# Recognizing a charged helical surface on a DUF3850 protein

A surface crowded with lysines and carboxylates is a difficult thing to bind. Water already solvates these groups well, so a partner must replace that water with well-placed polar contacts while covering the nonpolar patches between them. A largely helical site on a DUF3850 domain-containing protein from Megamonas posed this problem to an antibody Fv. All structures and binding outcomes described here were predicted, not measured.

Target sequence: MFTLNKIKFFCTKKVNDLSKNSINFKLEMNEAIEKFLKEDWGDISKEDFVMNDKALKTGDRIIAKYKCKEYKDIYIIADTVLNNNAYEHASILFVDEY

Starting Fv: VH: QVQLQQSGAELMKPGASVKISCKATGYTFTDYYMEWVKQRPGHGLEWIGEIKIEDGETNYNEKFKGKATFTADTSSNTAYMQLSSLTSEDSAVYYCARGFTKGYPGMAYWGQGTSVTVSS VL: DIKMTQSPSSMYASLGERVTITCKASQDDYPLISWFQQKPGKSPKTLIYRDSTLMDGVPSRFSGSGSGQDYSLTISSLEYEDMGIYYCLQYSKDPYTFGSGTKLEIK

A model of the two together, with the target as the first chain:
């Protein structure tokens, strides 16, 4: 099983700038991060939920999506590092940045 | 506190239809799937299917297509399953069960069950 | 359809014993497994989902494990309140399918 316990989050410039300029978006982003760490992949299909849950067994890429009102929805995308049993970084980006 | 309250026991004649209700309290009804499960004595548990309450999309076990029909009323937070053309094989306890997280299926919380008896 | 072969069908165990119940999936596609307990006259109670994640309020003596086709539920130290019938479920591929159940009795 691959763990999320050591994961570090990184934002795109657009995400970072909006989080500094909008308290509502900062709250939305923090909620998305909390969900992600609880393995709640957000607003995706049942099939993609199953794929992400299976990724915890295989180390494949996890792609979660969260609805946001302030601008656009965000992805949280996590990858493993070669030869590790952990997801080490996740990128937070707007859906139009993918 | 999540609660799923099902309608009471039904005694039915062959060929009739029955509609079982499952009223949800303690959570946002539209955020979750509702699953339906059949339990016959000596036959274990069978998944009948599910409904995504948010948009009404249904997904049936092929074995129950034409037998079971799922609906939901978001104004009353109530899911329904209708069983048609009842036979003695439909005599069972039927459960509703809510999924685990928003938009994710499975059976996290269960209703108390509804007994349906079809007299021969 | 994925068939879940659950074993044993019934068992007796003593208080404090370690108990293991197994389910084998007919296909090796990493199914997602949930475990349920059902006491006489009651609805099922979910213990575990995603193979090994405990539901809130479930005692820590319960654990789930497995990979590939082989999955197990373990009770580390059996208590009287653990008597009942245990079921596994795979819920990652339609139709979702249950194991046939394991009746656990205390001697």
């Amino acid at each position: 099983m691959f763990t999320l316990n050591k994961i570090k989050f990184f934002c795109t410039k657009k995400v970072n700038d909006l989080s500094k300029n909008s308290i509502n978006f900062k709250l939305e982003m923090n909620e998305a991060i909390e969900k992600f760490l609880k393995e709640d992949w957000g607003d995706i299909s049942k099939e993609d939920f199953v794929m992400n849950d299976k990724a915890l067994k295989t180390g494949d890429r996890i792609i979660a999506k969260y609805k946001c009102k302030e601008y656009k929805d965000i992805y949280i995308i996590a990858d493993t590092v070669l030869n590790n049993n952990a997801y080490e970084h996740a990128s937070i980006l707007f859906v139009d940045e993918y | 506190q999540v609660q799923l309250q099902q309608s009471g026991a039904e005694l039915m004649k062959p060929g009739a239809s029955v509609k079982i209700s499952c009223k949800a309290t303690g959570y946002t009804f539209t955020d979750y799937y509702m699953e339906w499960v059949k339990q016959r004595p000596g036959h274990g548990l069978e998944w009948i299917g599910e409904i995504k309450i948010e948009d009404g999309e249904t997904n049936y076990n092929e074995k129950f297509k034409g037998k079971a029909t799922f609906t939901a009323d978001t104004s009353s937070n109530t899911a329904y399953m209708q069983l048609s053309s009842l036979t003695s094989e439909d005599s069972a306890v039927y459960y509703c069960a809510r999924g685990f997280t928003k938009g994710y299926p499975g059976m996290a919380y269960w209703g108390q069950g509804t007994s349906v008896t079809v007299s021969s | 359809d994925i068939k879940m072969t659950q074993s044993p069908s019934s068992m007796y165990a003593s208080l404090g014993e370690r108990v293991t119940i197994t389910c084998k999936a007919s296909q090796d596609d990493y199914p997602l497994i949930s475990w349920f307990q059902q006491k006489p006259g009651k609805s099922p109670k979910t213990l575990i989902y995603r193979d090994s994640t405990l539901m809130d309020g479930v005692p820590s003596r319960f654990s789930g494990s497995g990979s590939g086709q082989d999955y197990s539920l373990t009770i580390s130290s059996l208590e009287y309140e653990d008597m009942g019938i245990y079921y596994c479920l795979q819920y990652s591929k339609d139709p979702y399918t249950f194991g046939s159940g394991t009746k656990l009795e205390i001697k």

Numbering runs sequentially along each chain. Binder residues are marked VH or VL, and unmarked residues belong to the target. The parent is the best design at the time of each variant.

In the starting model, VH Y33, VH E50, VH P105, VL D94 and VL Y96 surrounded target K46. VL D51 paired with target K57, and VL R50 with target E39 and D53. The first VL binding loop lay along the target helix from V50 to T58, while VH K102 reached D43 and VH Y104 met F49 and D53.

## VH Y104L + VL D29Y

Against the parent, VH Y104L + VL D29Y likely lost on binding by a wide margin. VH Y104 had rested on target F49 and hydrogen-bonded to D53, a bond leucine cannot make. VL D29 had formed a backbone hydrogen bond with K54, and tyrosine removed a negative charge near that lysine. The variant could not be placed reliably, so its contacts remained unknown.

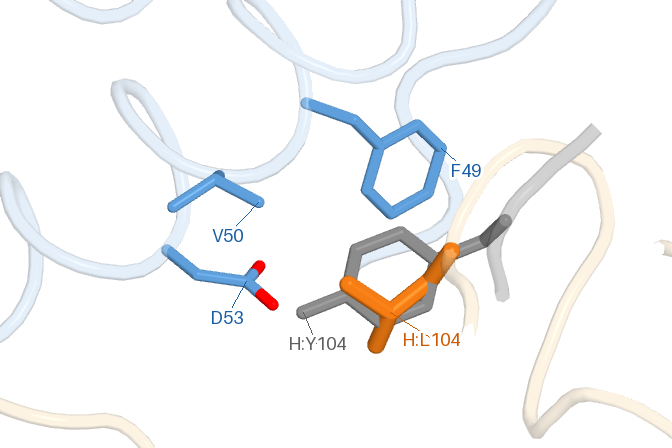
VH Y104L beside target F49, V50 and D53, with the old side chain gray, the new one orange and target residues blue. In every panel, a dashed line is a polar contact in that particular model; the text counts only contacts that most of the models share.

## VH E50D + VH Y104K + VL S92M

VH E50D + VH Y104K + VL S92M was predicted to weaken binding. The swaps shortened the acid paired with target K46, replaced the ring on F49 with a flexible cation, and enlarged a serine that had grazed V50 and K54. With no dependable model of the complex, the loss could not be traced to any one of them.

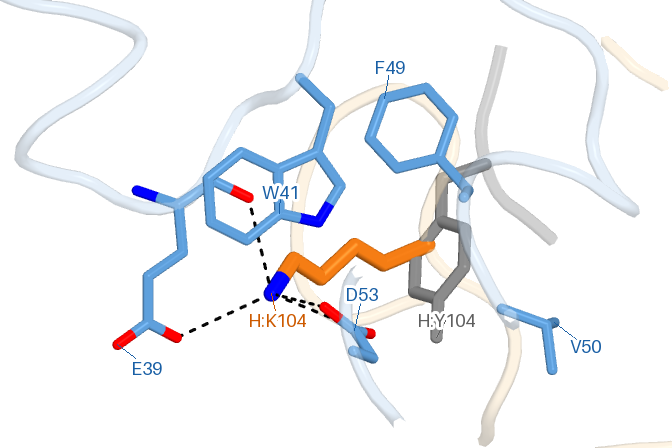
VH Y104K among target E39, W41, F49, V50 and D53.

## VH T101R + VL P31V

The VH T101R + VL P31V variant was about equal to the parent in predicted binding. Where VH T101 had only brushed target F49, arginine hydrogen-bonded to the backbone of K38 and E39. Meanwhile, target K57 lost its backbone hydrogen bond with VL P31 and its packing with VL Y30. Gains and losses may have cancelled, and the starting design remained the parent.

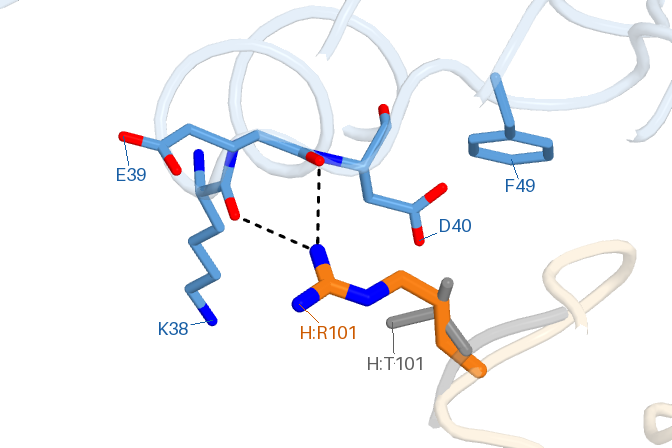
VH T101R with target K38, E39, D40 and F49.

## VH E57K + VH Y104S + VL K93D

The binder with VH E57K + VH Y104S + VL K93D was expected to bind more avidly than the parent. VH S104 kept contact with target F49 but gave up the hydrogen bond to D53. VL D93 formed a salt bridge with K54, where the former lysine had found no steady partner, although VL D94 lost its bridge to K46. Neither residue at VH 57 engaged the target steadily.

Reduced crowding and better charge matching were both plausible explanations. All three swaps were carried forward.

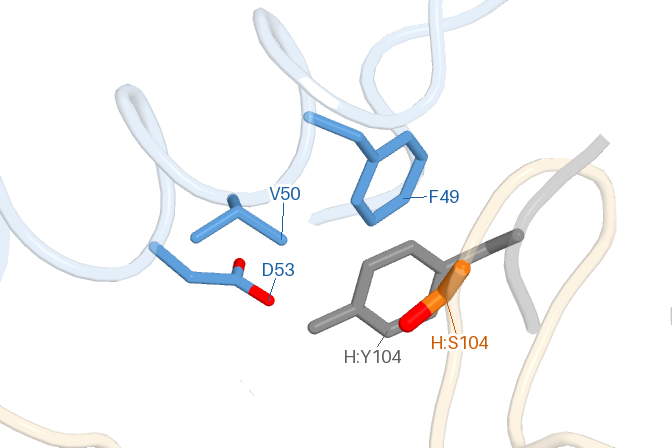
VH Y104S beside target F49, V50 and D53.

## VH S104I + VL D29Y

For VH S104I + VL D29Y, the computed binding verdict was strongly unfavorable. A branched hydrocarbon replaced the serine on target F49, and an aromatic ring replaced the aspartate near K54. No reliable bound arrangement emerged. VL D29Y had again accompanied a large loss, but again alongside an aliphatic residue at VH 104, leaving their effects entangled.

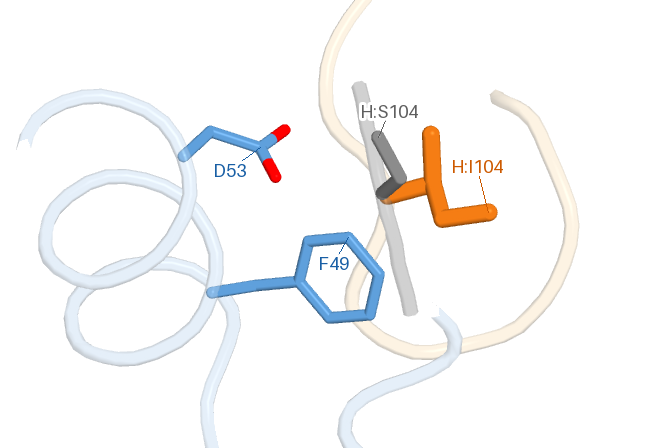
VH S104I next to target F49 and D53.

## VH T101F + VH S104I + VL Y30L

Compared with the parent, VH T101F + VH S104I + VL Y30L lost heavily on predicted binding. Both VH swaps put larger nonpolar groups near target F49, while VL Y30L removed a ring that now lay against K54 and T58. Crowding was a possible cause, though the complex was too uncertain to show it.

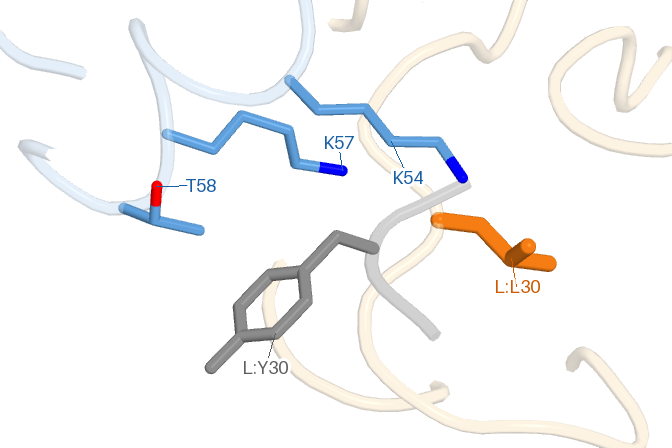
VL Y30L near target K54, K57 and T58, with the variant superimposed on the parent's pose.

## VH N59P + VL D51E

In the calculations, VH N59P + VL D51E weakened binding. The longer acid at VL 51 kept the salt bridge to target K57 and added packing against it, but VL Y71 lost its hydrogen bond to that lysine. VH 59 stayed at the fringe of K46. Either a disturbed arrangement around K57 or backbone strain from proline could have been responsible.

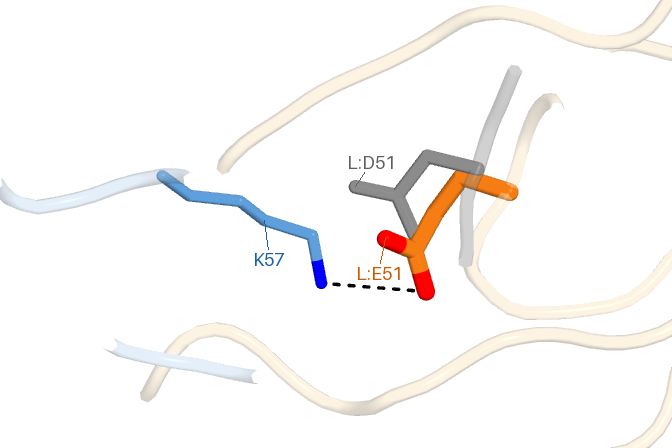
VL D51E and target K57.

## VH Y32H + VL Y30N

The VH Y32H + VL Y30N variant was modelled as a stronger binder than the parent. VL Y30 had leaned on target K54 and T58, whereas asparagine lay against K57 and hydrogen-bonded to it. An amide oxygen is a natural acceptor for a lysine ammonium group. VH 32 had no stable target contact before or after, although an indirect contribution remained possible. Both swaps entered the parent.

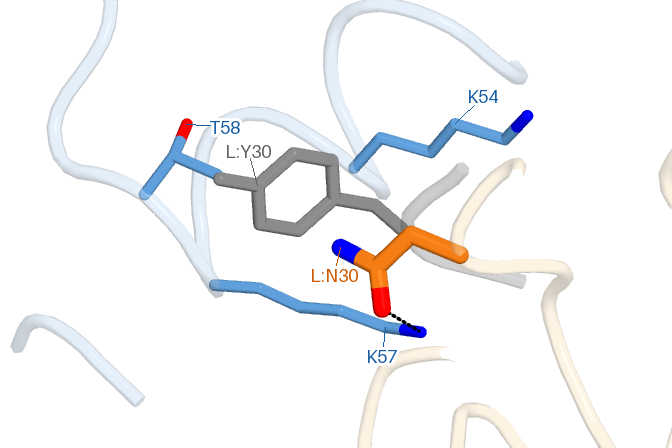
VL Y30N with target K54, K57 and T58.

## VL N30D + VL R50Q

With VL N30D + VL R50Q, the Fv was expected to bind far less avidly than the parent. VL D30 turned the hydrogen bond with target K57 into a salt bridge. Glutamine at VL 50, however, abandoned arginine's bridges to E39 and D53 and settled against M1. VH K102 also lost D43 and came near the like-charged target K35, while VH S104 gained a hydrogen bond to D53. The new bonds apparently could not compensate for removing a cation from the acidic patch.

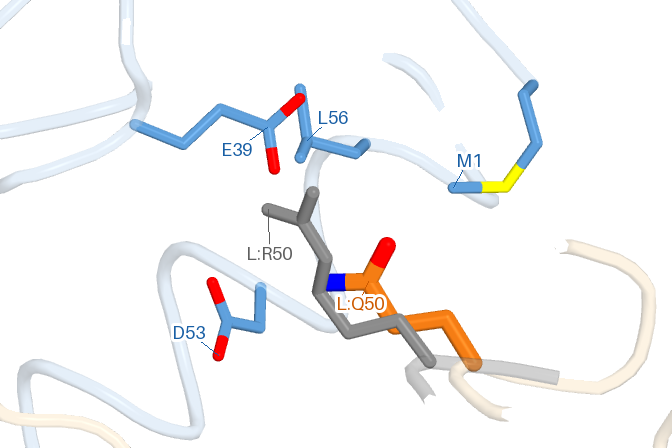
VL R50Q among target M1, E39, D53 and L56.

## VH S104F + VL S92T

The predicted verdict on VH S104F + VL S92T was sharply unfavorable. Phenylalanine restored a ring at the position facing target F49, but without the hydroxyl that the original tyrosine had offered D53. Threonine added a methyl group where VL S92 had skimmed V50 and K54. Nonpolar bulk beside a carboxylate may have been costly, but no trustworthy geometry was available to confirm this.

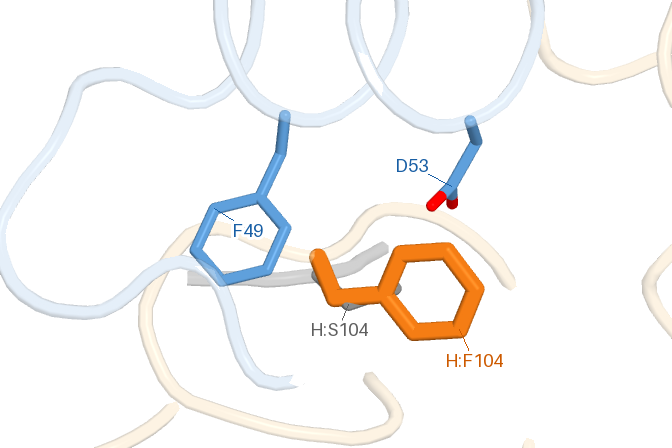
VH S104F beside target F49 and D53.

## VH K102R + VL L32E

Against the parent, VH K102R + VL L32E fell far behind in predicted binding. Arginine preserved the charge that had paired with target D43, whereas glutamate put an acid where VL L32 had nestled against D53 and K54. Repulsion from D53 was a reasonable suspicion, although the variant had no well-defined placement on the target.

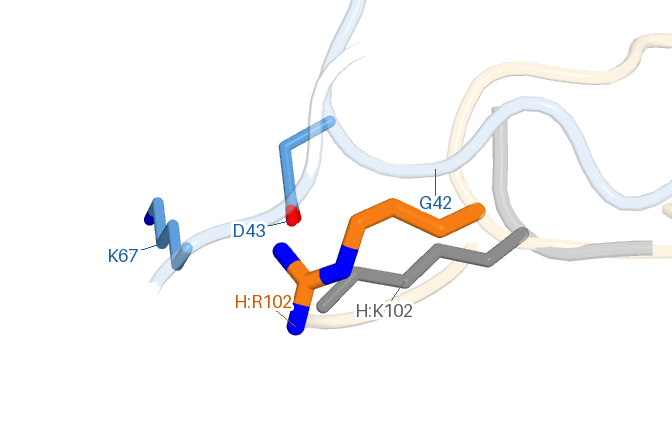
VH K102R with target G42, D43 and K67.

## VH K102N + VL T53I

VH K102N + VL T53I was predicted to strengthen binding. VH 102 gave up its salt bridge to target D43, and the asparagine instead hydrogen-bonded to D53 and the E39 backbone while fitting against E39 and F49. VL I53 made glancing contact with M1, where threonine had made no steady contact.

Nearby, VL R50 kept its salt bridges but shifted its packing to M1 and L56, VL D51 drew against K57, and VH P105 lost its packing with V50. A compact amide that both donates and accepts hydrogen bonds may have suited this mixed surface better than a long cation. The two swaps were carried forward together, their shares unresolved.

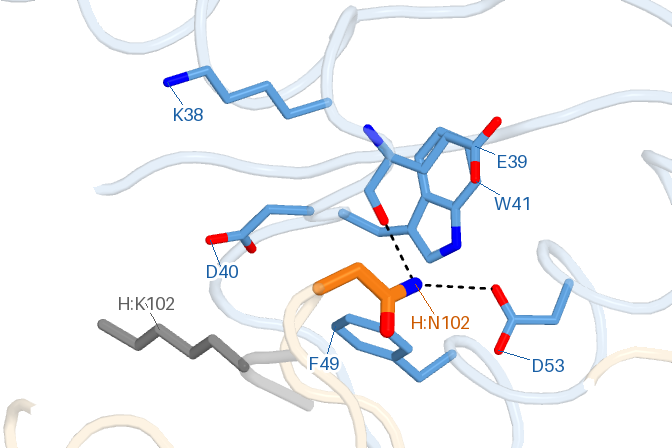
VH K102N near target E39, F49 and D53, with the old binder superimposed on the new pose.

## VH S104K + VL R50E + VL S52I

The VH S104K + VL R50E + VL S52I variant was a weaker predicted binder than the parent. VH K104 retained contact with target F49 and took over the bridges to E39 and D53, but VL E50 now presented a like charge to E39. VH N102 shifted from E39 toward K38 and D40, and VH Y33 came away from K46. VL 52 remained marginal to M1. Supplying the positive charge from another loop seemed insufficient to offset the reversal.

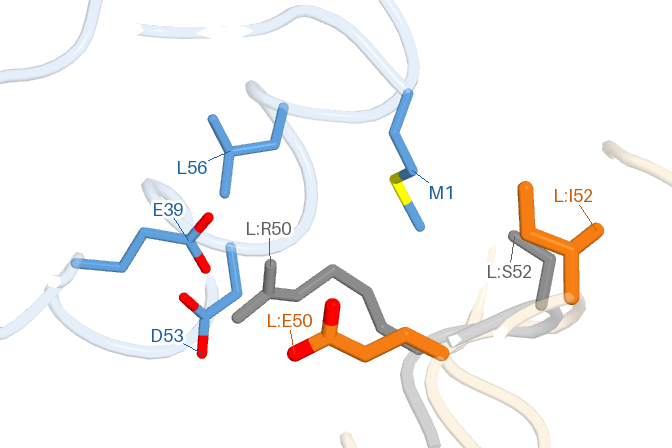
VL R50E + VL S52I with target M1, E39, D53 and L56.

## VH M107I + VL Y96F

The binder carrying VH M107I + VL Y96F was expected to hold the target less avidly than the parent. Phenylalanine lacked the hydroxyl that had bonded to target K46 and scarcely reached that lysine. VH Y33 also lost its packing with K46, and VH N102 its bond to D53, despite some new packing at D40 and D53. VH 107 had no steady target contact in either form, which suggested the missing hydroxyl as the cause.

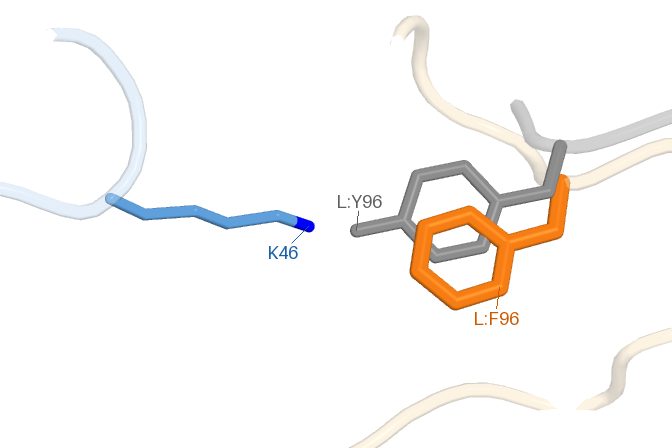
VL Y96F and target K46.

## VH F100P + VH M107I

For VH F100P + VH M107I, the computed binding verdict was neutral. Neither position held the target before or after. Elsewhere, VH N102 exchanged its contacts with E39 and D53 for a hydrogen bond to D40, VH E54 paired with target K67, and VH P105 met F49. The parent was retained. Tolerance of VH M107I here strengthened the case that VL Y96F had caused the preceding loss.

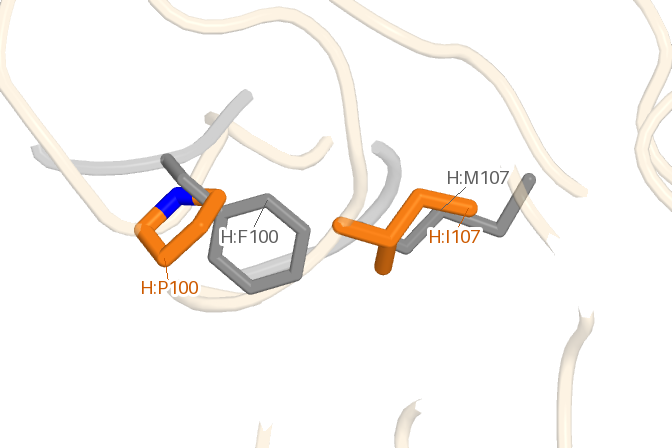
VH F100P + VH M107I, with no target residue near enough to be drawn.

## VL D51S + VL Y96I

Relative to the parent, VL D51S + VL Y96I lost badly on modelled binding. Serine gave up the salt bridge and packing with target K57, keeping only a faint contact, and isoleucine could not replace the hydrogen bond to K46. VL R50 also slipped off L56. Stripping polar partners from both lysines at once probably explained the size of the loss.

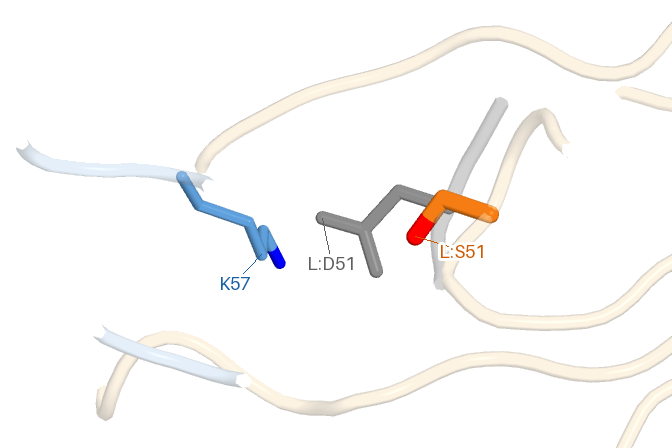
VL D51S and target K57.

## VH T101P + VH N102K + VL D93K

The calculations predicted weaker binding for VH T101P + VH N102K + VL D93K. Lysine at VH 102 forfeited asparagine's hydrogen bonds to target E39 and D53 and merely grazed D40 and F49. VL D93 had by now been only lightly touching K54, and its replacement made no lasting contact. VL R50 shifted its packing from M1 and L56 back to D53. Both reversions undid parts of earlier gains, although proline at VH 101, itself without a steady contact, might also have reshaped the loop.

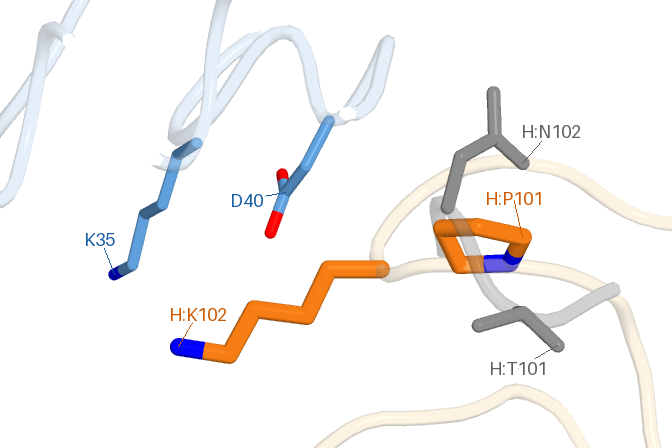
VH N102K + VH T101P near target K35 and D40, with the old binder superimposed on the new pose.

## The resulting Fv and the preferences of the site

The best design overall was the parent established by VH K102N + VL T53I. It carried VH Y32H + VH E57K + VH K102N + VH Y104S + VL Y30N + VL T53I + VL K93D. Its predicted binding was far better than that of the starting Fv, and its interface was modelled with moderate confidence.

Final Fv: VH: QVQLQQSGAELMKPGASVKISCKATGYTFTDHYMEWVKQRPGHGLEWIGEIKIEDGKTNYNEKFKGKATFTADTSSNTAYMQLSSLTSEDSAVYYCARGFTNGSPGMAYWGQGTSVTVSS VL: DIKMTQSPSSMYASLGERVTITCKASQDDNPLISWFQQKPGKSPKTLIYRDSILMDGVPSRFSGSGSGQDYSLTISSLEYEDMGIYYCLQYSDDPYTFGSGTKLEIK

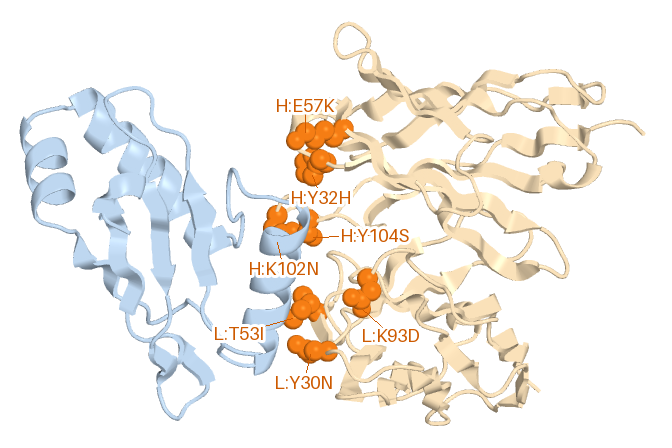
The whole final complex, with the target pale blue, the binder pale orange and side chains that differ from the start as orange spheres.

Because swaps always came in groups, the preferences of single positions remained inferences. The predictions favored polar partners for the target's lysines. Target K46 was held by acids at VH 50 and VL 94 (whose bridge had returned in the final model), the hydroxyl of VL Y96, and packing from VH Y33 and VH P105. Target K57 was best served by aspartate at VL 51 and an amide at VL 30.

Around target E39, F49 and D53, the predictions favored arginine at VL 50, asparagine at VH 102 and a small serine at VH 104, with leucine at VL 32 covering the helix. They disfavored designs that neutralized or reversed VL R50, put an acid at VL 32 or tyrosine at VL 29, removed the polar groups of VL D51 or VL Y96, or placed lysine or a large, purely nonpolar side chain at VH 104.